# Nanobody designs against a PAAR repeat-containing protein

Target, a PAAR repeat-containing protein from Pseudomonadota: MKSVVRLGDTTDHGGSVIESIPHTNLNGKPMAGKGNLVMCPLCKGPFPIVEGSSTYSVNGVAVALDGMKTACGASLIASGSRASVHR

Starting nanobody, numbered sequentially along the chain: QVQLQESGGGLVQAGGSLRLSCTTSGRTSSIIAISWFRQAPGEEREFVGAISLRDGIPDYADSVKGRFTISRDNAKNTFYLQMNSLKTEDTAVYYCAASDRRNFGRNKPYYYWGQGTQVTVSS

The two are predicted to dock like this:
């Protein structure tokens, strides 16, 4: 079971999620998903999230979970433990 | 097919402020983010920060966080870099760059680049 990534969550490259799934809210922040952008200072630019849950989609977007990857190879770090999705 | 033009550079004393503009034109429908970079003489180009076009959310490199702000004109054709509390080490040519949707899936994004604007911070 993995926590859901939200707007503003960080990566192990020191980056942060700067794009989210429209019209979502999970404990005060929108959820992020496959295709949403992450700013990466290490890799110098914005990169999309390239993985998403196989079992949970919102508005047609696979929801991103803790540990999932961006195009530059960074791993997402979900900030919330209150919402979890089976991988 | 996307053109970017920076403006607003100049000479400023340390501790001062300056606002740079990046105006976009051409076929901009595939652009997903605007980034700012800077390059001092003899140094590698340094990433400053980026803003997503869809959500308008910026983020920054650690060296400028808290001092610089990226924002967008409501007309959606101009992006700003507000630079506060400037230091002599901020002296550089500043570039804006646009990320195209076609850059997804690569380790190194391809950018459309502006021509640059010089910022000089004197002590």
């Amino acid at each position: 079971m993995k926590s859901v990534v939200r707007l503003g969550d960080t990566t192990d490259h020191g980056g942060s999620v700067i794009e989210s799934i429209p019209h979502t809210n999970l404990n005060g922040k929108p959820m992020a998903g496959k295709g949403n952008l992450v700013m990466c200072p290490l890799c110098k630019g914005p990169f999309p999230i390239v993985e998403g849950s196989s079992t949970y989609s919102v508005n047609g977007v696979a929801v991103a979970l803790d540990g999932m990857k961006t195009a530059c190879g960074a791993s997402l770090i979900a900030s919330g433990s209150r919402a979890s999705v089976h991988r | 097919q996307v053109q970017l033009q920076e403006s607003g550079g100049g000479l400023v004393q340390a501790g001062g402020s300056l606002r740079l503009s990046c105006t976009t034109s051409g076929r901009t429908s595939s652009i997903i983010a605007i980034s700012w970079f800077r390059q001092a003489p003899g140094e590698e180009r340094e990433f400053v920060g980026a803003i997503s076009l869809r959500d308008g959310i910026p983020d920054y490199a650690d060296s400028v966080k808290g001092r610089f702000t990226i924002s967008r004109d409501n007309a959606k054709n101009t992006f700003y870099l507000q630079m506060n509390s400037l230091k002599t080490e901020d002296t550089a040519v500043y570039y804006c760059a646009a990320s195209d949707r076609r850059n997804f899936g690569r380790n190194k994004p391809y950018y459309y680049w502006g021509q640059g604007t010089q910022v000089t911070v004197s002590s």

All structures and outcomes described here were computed from models of the interface, not measured.

## CDR2 and CDR3 at the target's loops and strands

The first design carried R54Y in CDR2, where the arginine had formed a salt bridge with target E19 and hydrogen-bonded to the backbone of target S20. Introduced into the binder, the mutation severely compromised predicted affinity. No reliable binding mode emerged, perhaps because tyrosine lacks the charge and flexible reach that suited this loop.

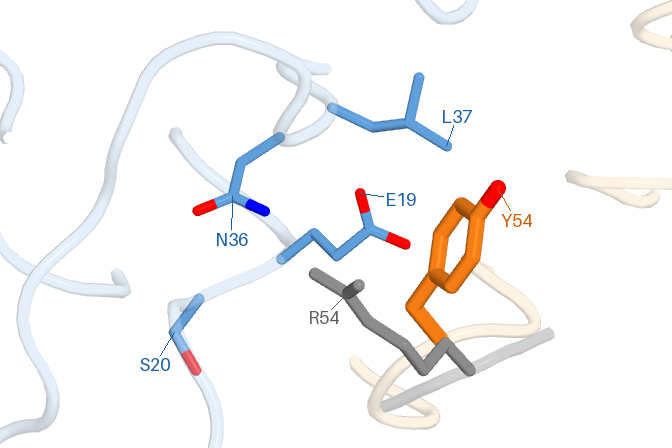
R54Y overlaid on the earlier pose near target E19 and S20, with the old side chain gray, the new one orange and target residues blue. Each close-up shows one of several predicted models, with close polar atoms joined by dashes; the discussion ignores those that don't recur across predictions.

I57T changed a CDR2 isoleucine that lay against target L7 and I18. For this variant, predicted affinity fell far below that of the starting design. Its placement was uncertain, but the smaller, more polar threonine probably covered those hydrophobic side chains poorly.

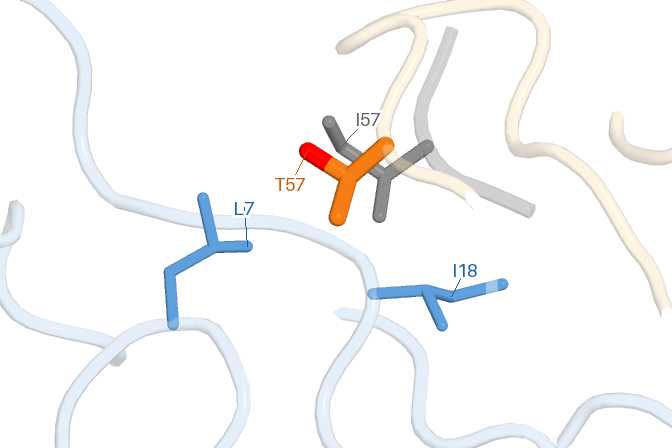
I57T beside target L7 and I18.

In CDR3, P109N replaced a proline resting on target F47. The mutation reduced modelled affinity and left the binder's orientation in doubt. Proline may have helped both by stiffening the loop and by offering a nonpolar face to the aromatic ring.

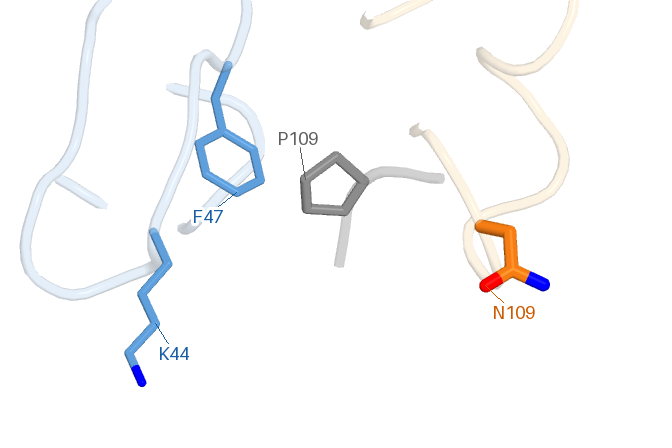
P109N overlaid on the earlier pose, with target K44 and F47.

D55Y removed a CDR2 aspartate that touched target E19 and hydrogen-bonded to both the backbone and side chain of target S20. With tyrosine in its place, computed affinity was much weaker. The complex could not be modelled reliably, and the ring was plausibly too bulky for this close polar contact.

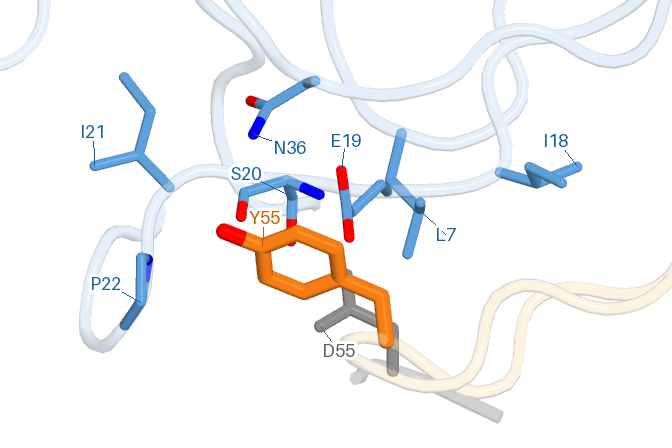
D55Y overlaid on the earlier pose, with target I18, E19 and S20.

## CDR1 and CDR2 around target P46, M39 and S20

S35T added a methyl group to a CDR1 serine that only grazed target P46. Predicted affinity stayed about level, and the mutation was not kept. Threonine also just brushed P46. Elsewhere, binder A33 lost its contact with that proline, binder D55 reached target L7, and binder R101 formed a salt bridge with target E19 and a hydrogen bond to the target's G35 backbone, with no evident net benefit.

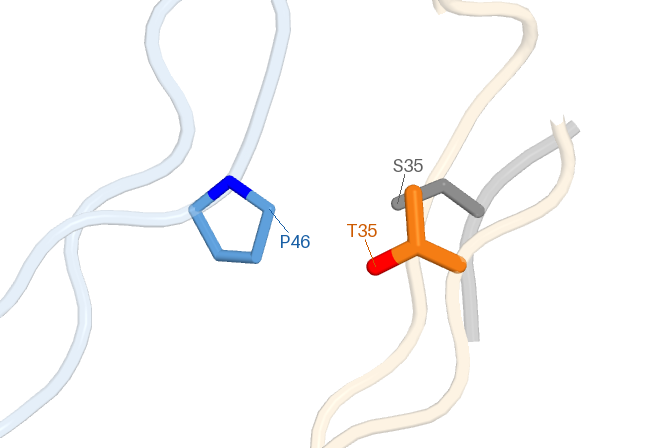
S35T next to target P46.

D59L replaced a CDR2 aspartate that hydrogen-bonded to target S16 and leaned on target M39. The mutation sharply compromised predicted affinity. No dependable pose was found; leucine might suit a neighboring methionine, but it cannot accept a hydrogen bond from serine.

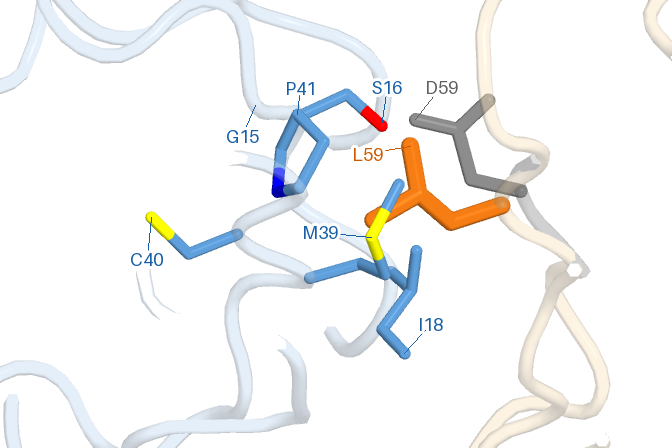
D59L overlaid on the earlier pose, with target S16, M39 and P41.

D55N put a neutral amide in place of the binder carboxylate that bonded to target S20. This gave a binder with greatly reduced computed affinity and no well-defined binding mode. Since asparagine is nearly the same size as aspartate, bulk alone was unlikely to explain the sensitivity here. Both D55 variants pointed to a need for the carboxylate as a strong hydrogen-bond acceptor.

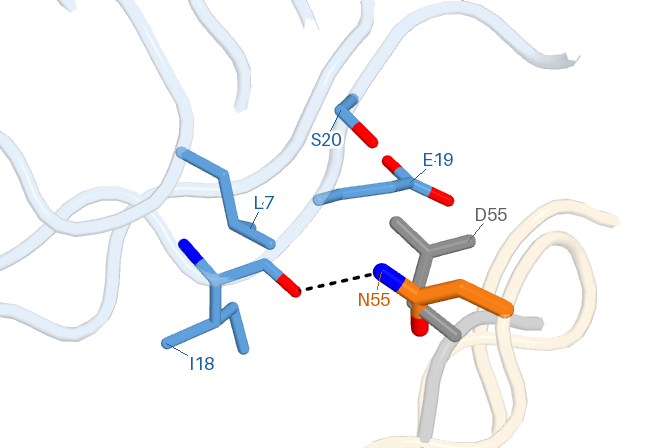
D55N near target E19 and S20.

D59M exchanged the aspartate facing target S16 and M39 for a flexible, nonpolar chain. Predicted affinity fell relative to the starting design. Methionine touched target G15, S16, M39 and P41, but the S16 hydrogen bond was gone, as was the bond from binder D55 to the target's S20 backbone. Target P46 also traded its contact with binder A33 for one with binder P109. Broader packing apparently did not repay the lost polar contacts.

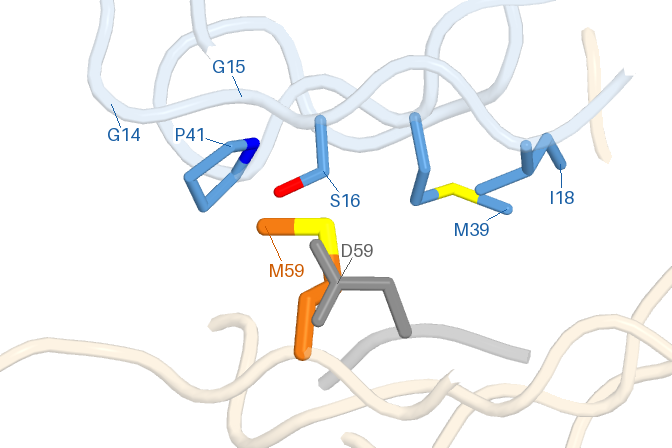
D59M among target G15, S16, M39 and P41.

D59I placed a branched side chain at the same site by target S16 and M39. The mutation lowered modelled affinity, and the pose was unreliable. All three hydrophobic replacements gave up a hydrogen-bond acceptor, a likely shared cause, although the contacts did not explain why leucine fared worst.

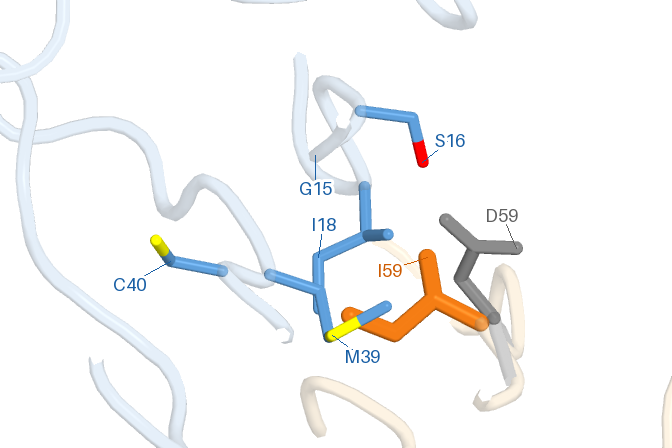
D59I overlaid on the earlier pose, with target S16, I18 and M39.

## CDR3 and CDR2 around the target's P46 strand

F104Y added a hydroxyl to a CDR3 phenylalanine lying against target L37 and P48. Introduced into the starting binder, it improved predicted affinity and was carried forward. The tyrosine left L37, lay along target P46, F47 and P48, and hydrogen-bonded to the P46 backbone. Pairing with an available backbone group while keeping aromatic packing probably accounted for the gain.

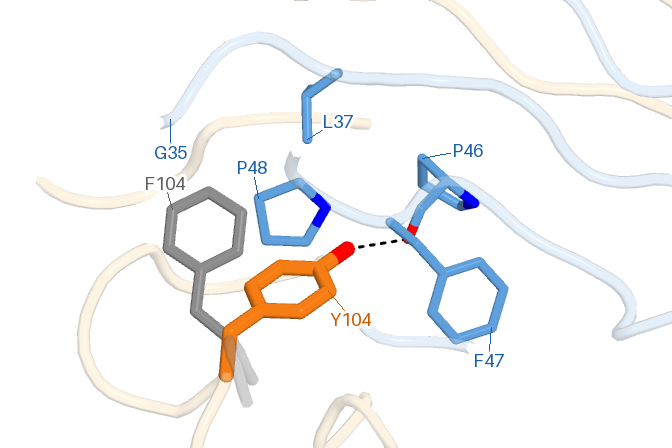
F104Y with target L37, P46, F47 and P48.

On that background, A50V enlarged a CDR2 alanine that touched target P46. Predicted affinity rose far above that of the best design so far, and the mutation was kept. Valine contacted both target M39 and P46, while binder R54 lost a contact with target P22. The added methyl groups likely filled a hydrophobic gap between M39 and P46.

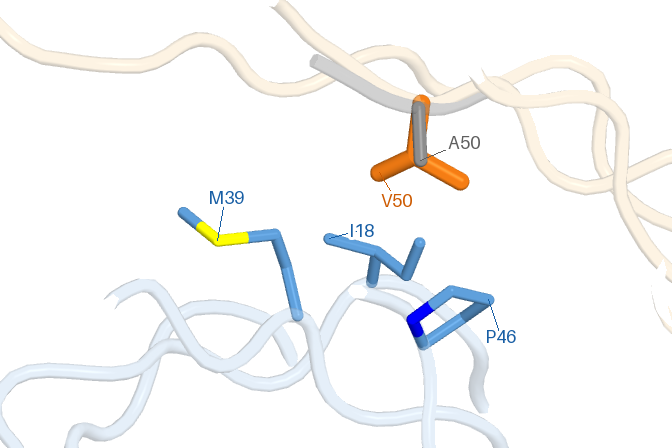
A50V with target I18, M39 and P46.

P58A, added to F104Y+A50V, changed a CDR2 proline that had no consistent contact with the target. The mutation boosted computed affinity and was retained. Alanine made no lasting contact either, and binder Y104 lost its hydrogen bond and its packing with target P46 and F47. The contacts did not explain the gain, though a freer backbone may have helped binder I57 and D59 settle.

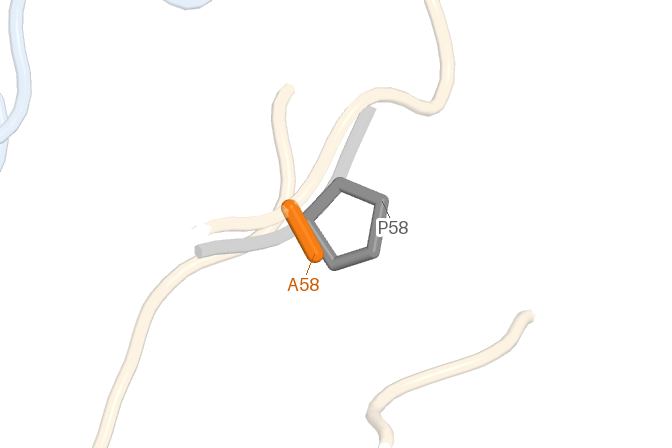
P58A in the binder, with no target residue near enough to draw.

V50A, made in F104Y+A50V+P58A, returned the valine spanning target M39 and P46 to alanine. The resulting binder had weaker predicted affinity, so valine stayed. Alanine reached only P46, and although binder Y104 regained its interactions with target P46 and F47, they did not compensate. This supported the inference that reaching M39 mattered.

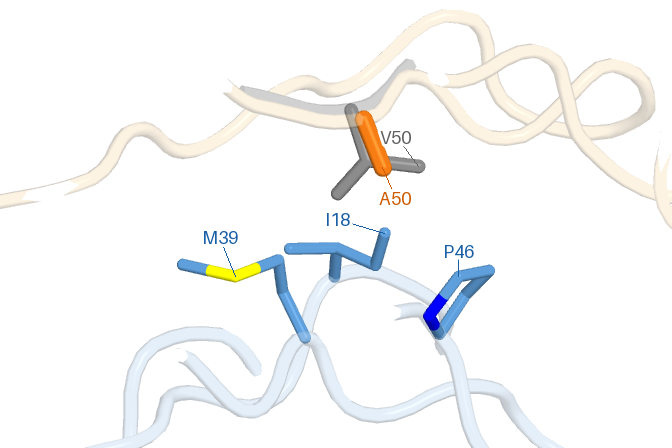
V50A with target I18, M39 and P46.

## The target's E19 loop and the CDR3 flank

D55Y was next made in F104Y+A50V+P58A, where the aspartate bonded to the backbone of target S20 but sat close to the like charge of target E19. For this variant, predicted affinity fell steeply. Tyrosine touched only target L7, and binder R54 also lost its bond to the S20 backbone. Those hydrogen bonds seemed to outweigh any relief from charge repulsion.

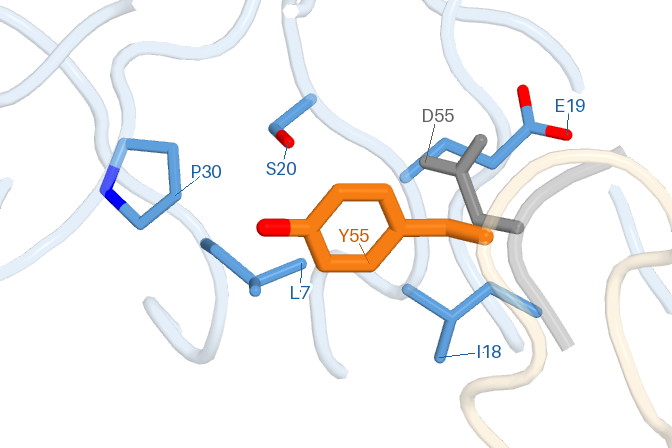
D55Y with target L7, E19 and S20.

N107M replaced a CDR3 asparagine that skimmed target F47 and C72. The mutation left modelled affinity essentially unchanged and was not adopted. Methionine settled against C72, but this contact may have been too peripheral to add much.

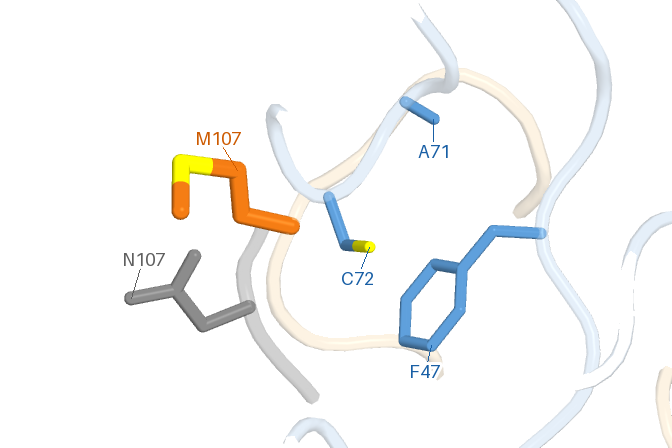
N107M near target F47, A71 and C72.

R54Y was also made in the best design so far, where the arginine lay against target E19 and bonded to the backbone of target S20. In this binder, it gave a much weaker predicted affinity, with no trustworthy pose. The arginine had no salt bridge to lose on this background, which suggested that its shape and hydrogen bonding mattered beyond charge pairing.

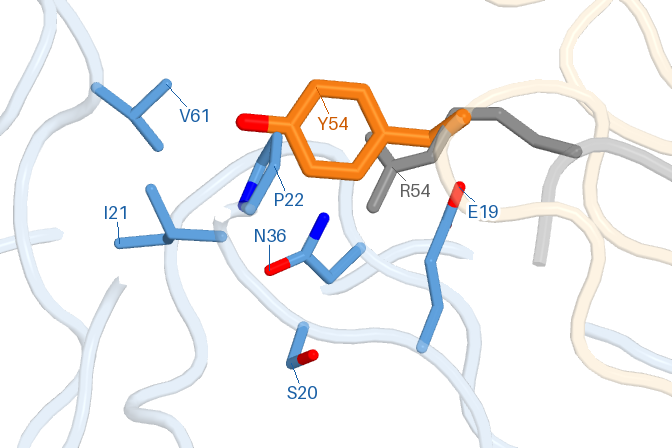
R54Y near target E19, S20 and P22.

Y111R changed a CDR3 tyrosine that hydrogen-bonded to the backbone of target K44 and rested on target P46. Computed affinity stayed roughly level with the best design so far, and tyrosine was retained. Arginine made no persistent contact, but binder Y110 took up the K44 backbone bond and packed against that residue, while binder P109 met P46. These neighbors probably absorbed the loss.

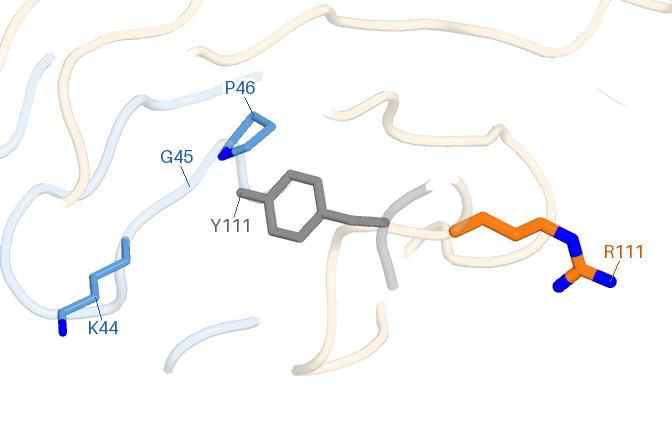
Y111R with target K44, G45 and P46.

## The interface as a whole

The best design overall was A50V+P58A+F104Y, with a confidently modelled interface and a predicted affinity far above that of the starting nanobody.

Its sequence: QVQLQESGGGLVQAGGSLRLSCTTSGRTSSIIAISWFRQAPGEEREFVGVISLRDGIADYADSVKGRFTISRDNAKNTFYLQMNSLKTEDTAVYYCAASDRRNYGRNKPYYYWGQGTQVTVSS

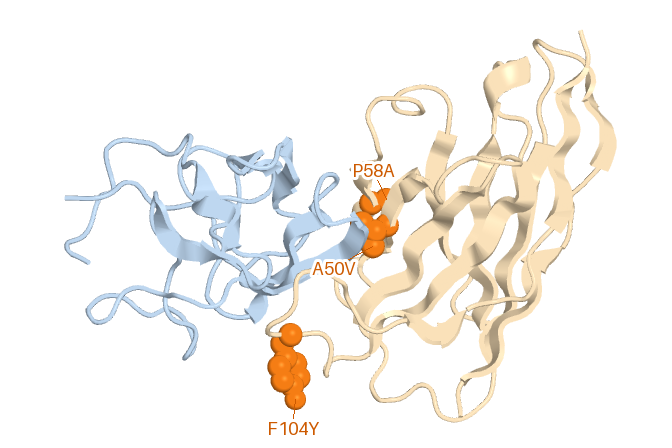
The final complex, with the target pale blue, the binder pale orange and the side chains of A50V+P58A+F104Y as orange spheres.

The predictions favored an interface carried largely by binder CDR2. At the target's E19 and S20, they preferred arginine at binder position 54 and a compact carboxylate at 55, both bonding to the S20 backbone. They also favored hydrophobic isoleucine at 57 against target L7 and I18, aspartate at 59 to bond with target S16, and valine over alanine at 50 to span target M39 and P46. Alanine was preferred to proline at 58, apparently for indirect reasons.

In CDR3, the predictions favored proline at 109 against target F47 and tyrosine at 104, although that tyrosine had no steady contact in the final model. Positions 107 and 111 each tolerated the one replacement tried. Binder I32, A33, F37, R45, F47 and S52 also contacted the target but were never varied, so their preferences remained open.

The changes to avoid, by these predictions, were tyrosine at 54 or 55, a neutral amide at 55, smaller or more polar residues such as threonine at 57, asparagine at 109, and hydrophobic replacements at 59.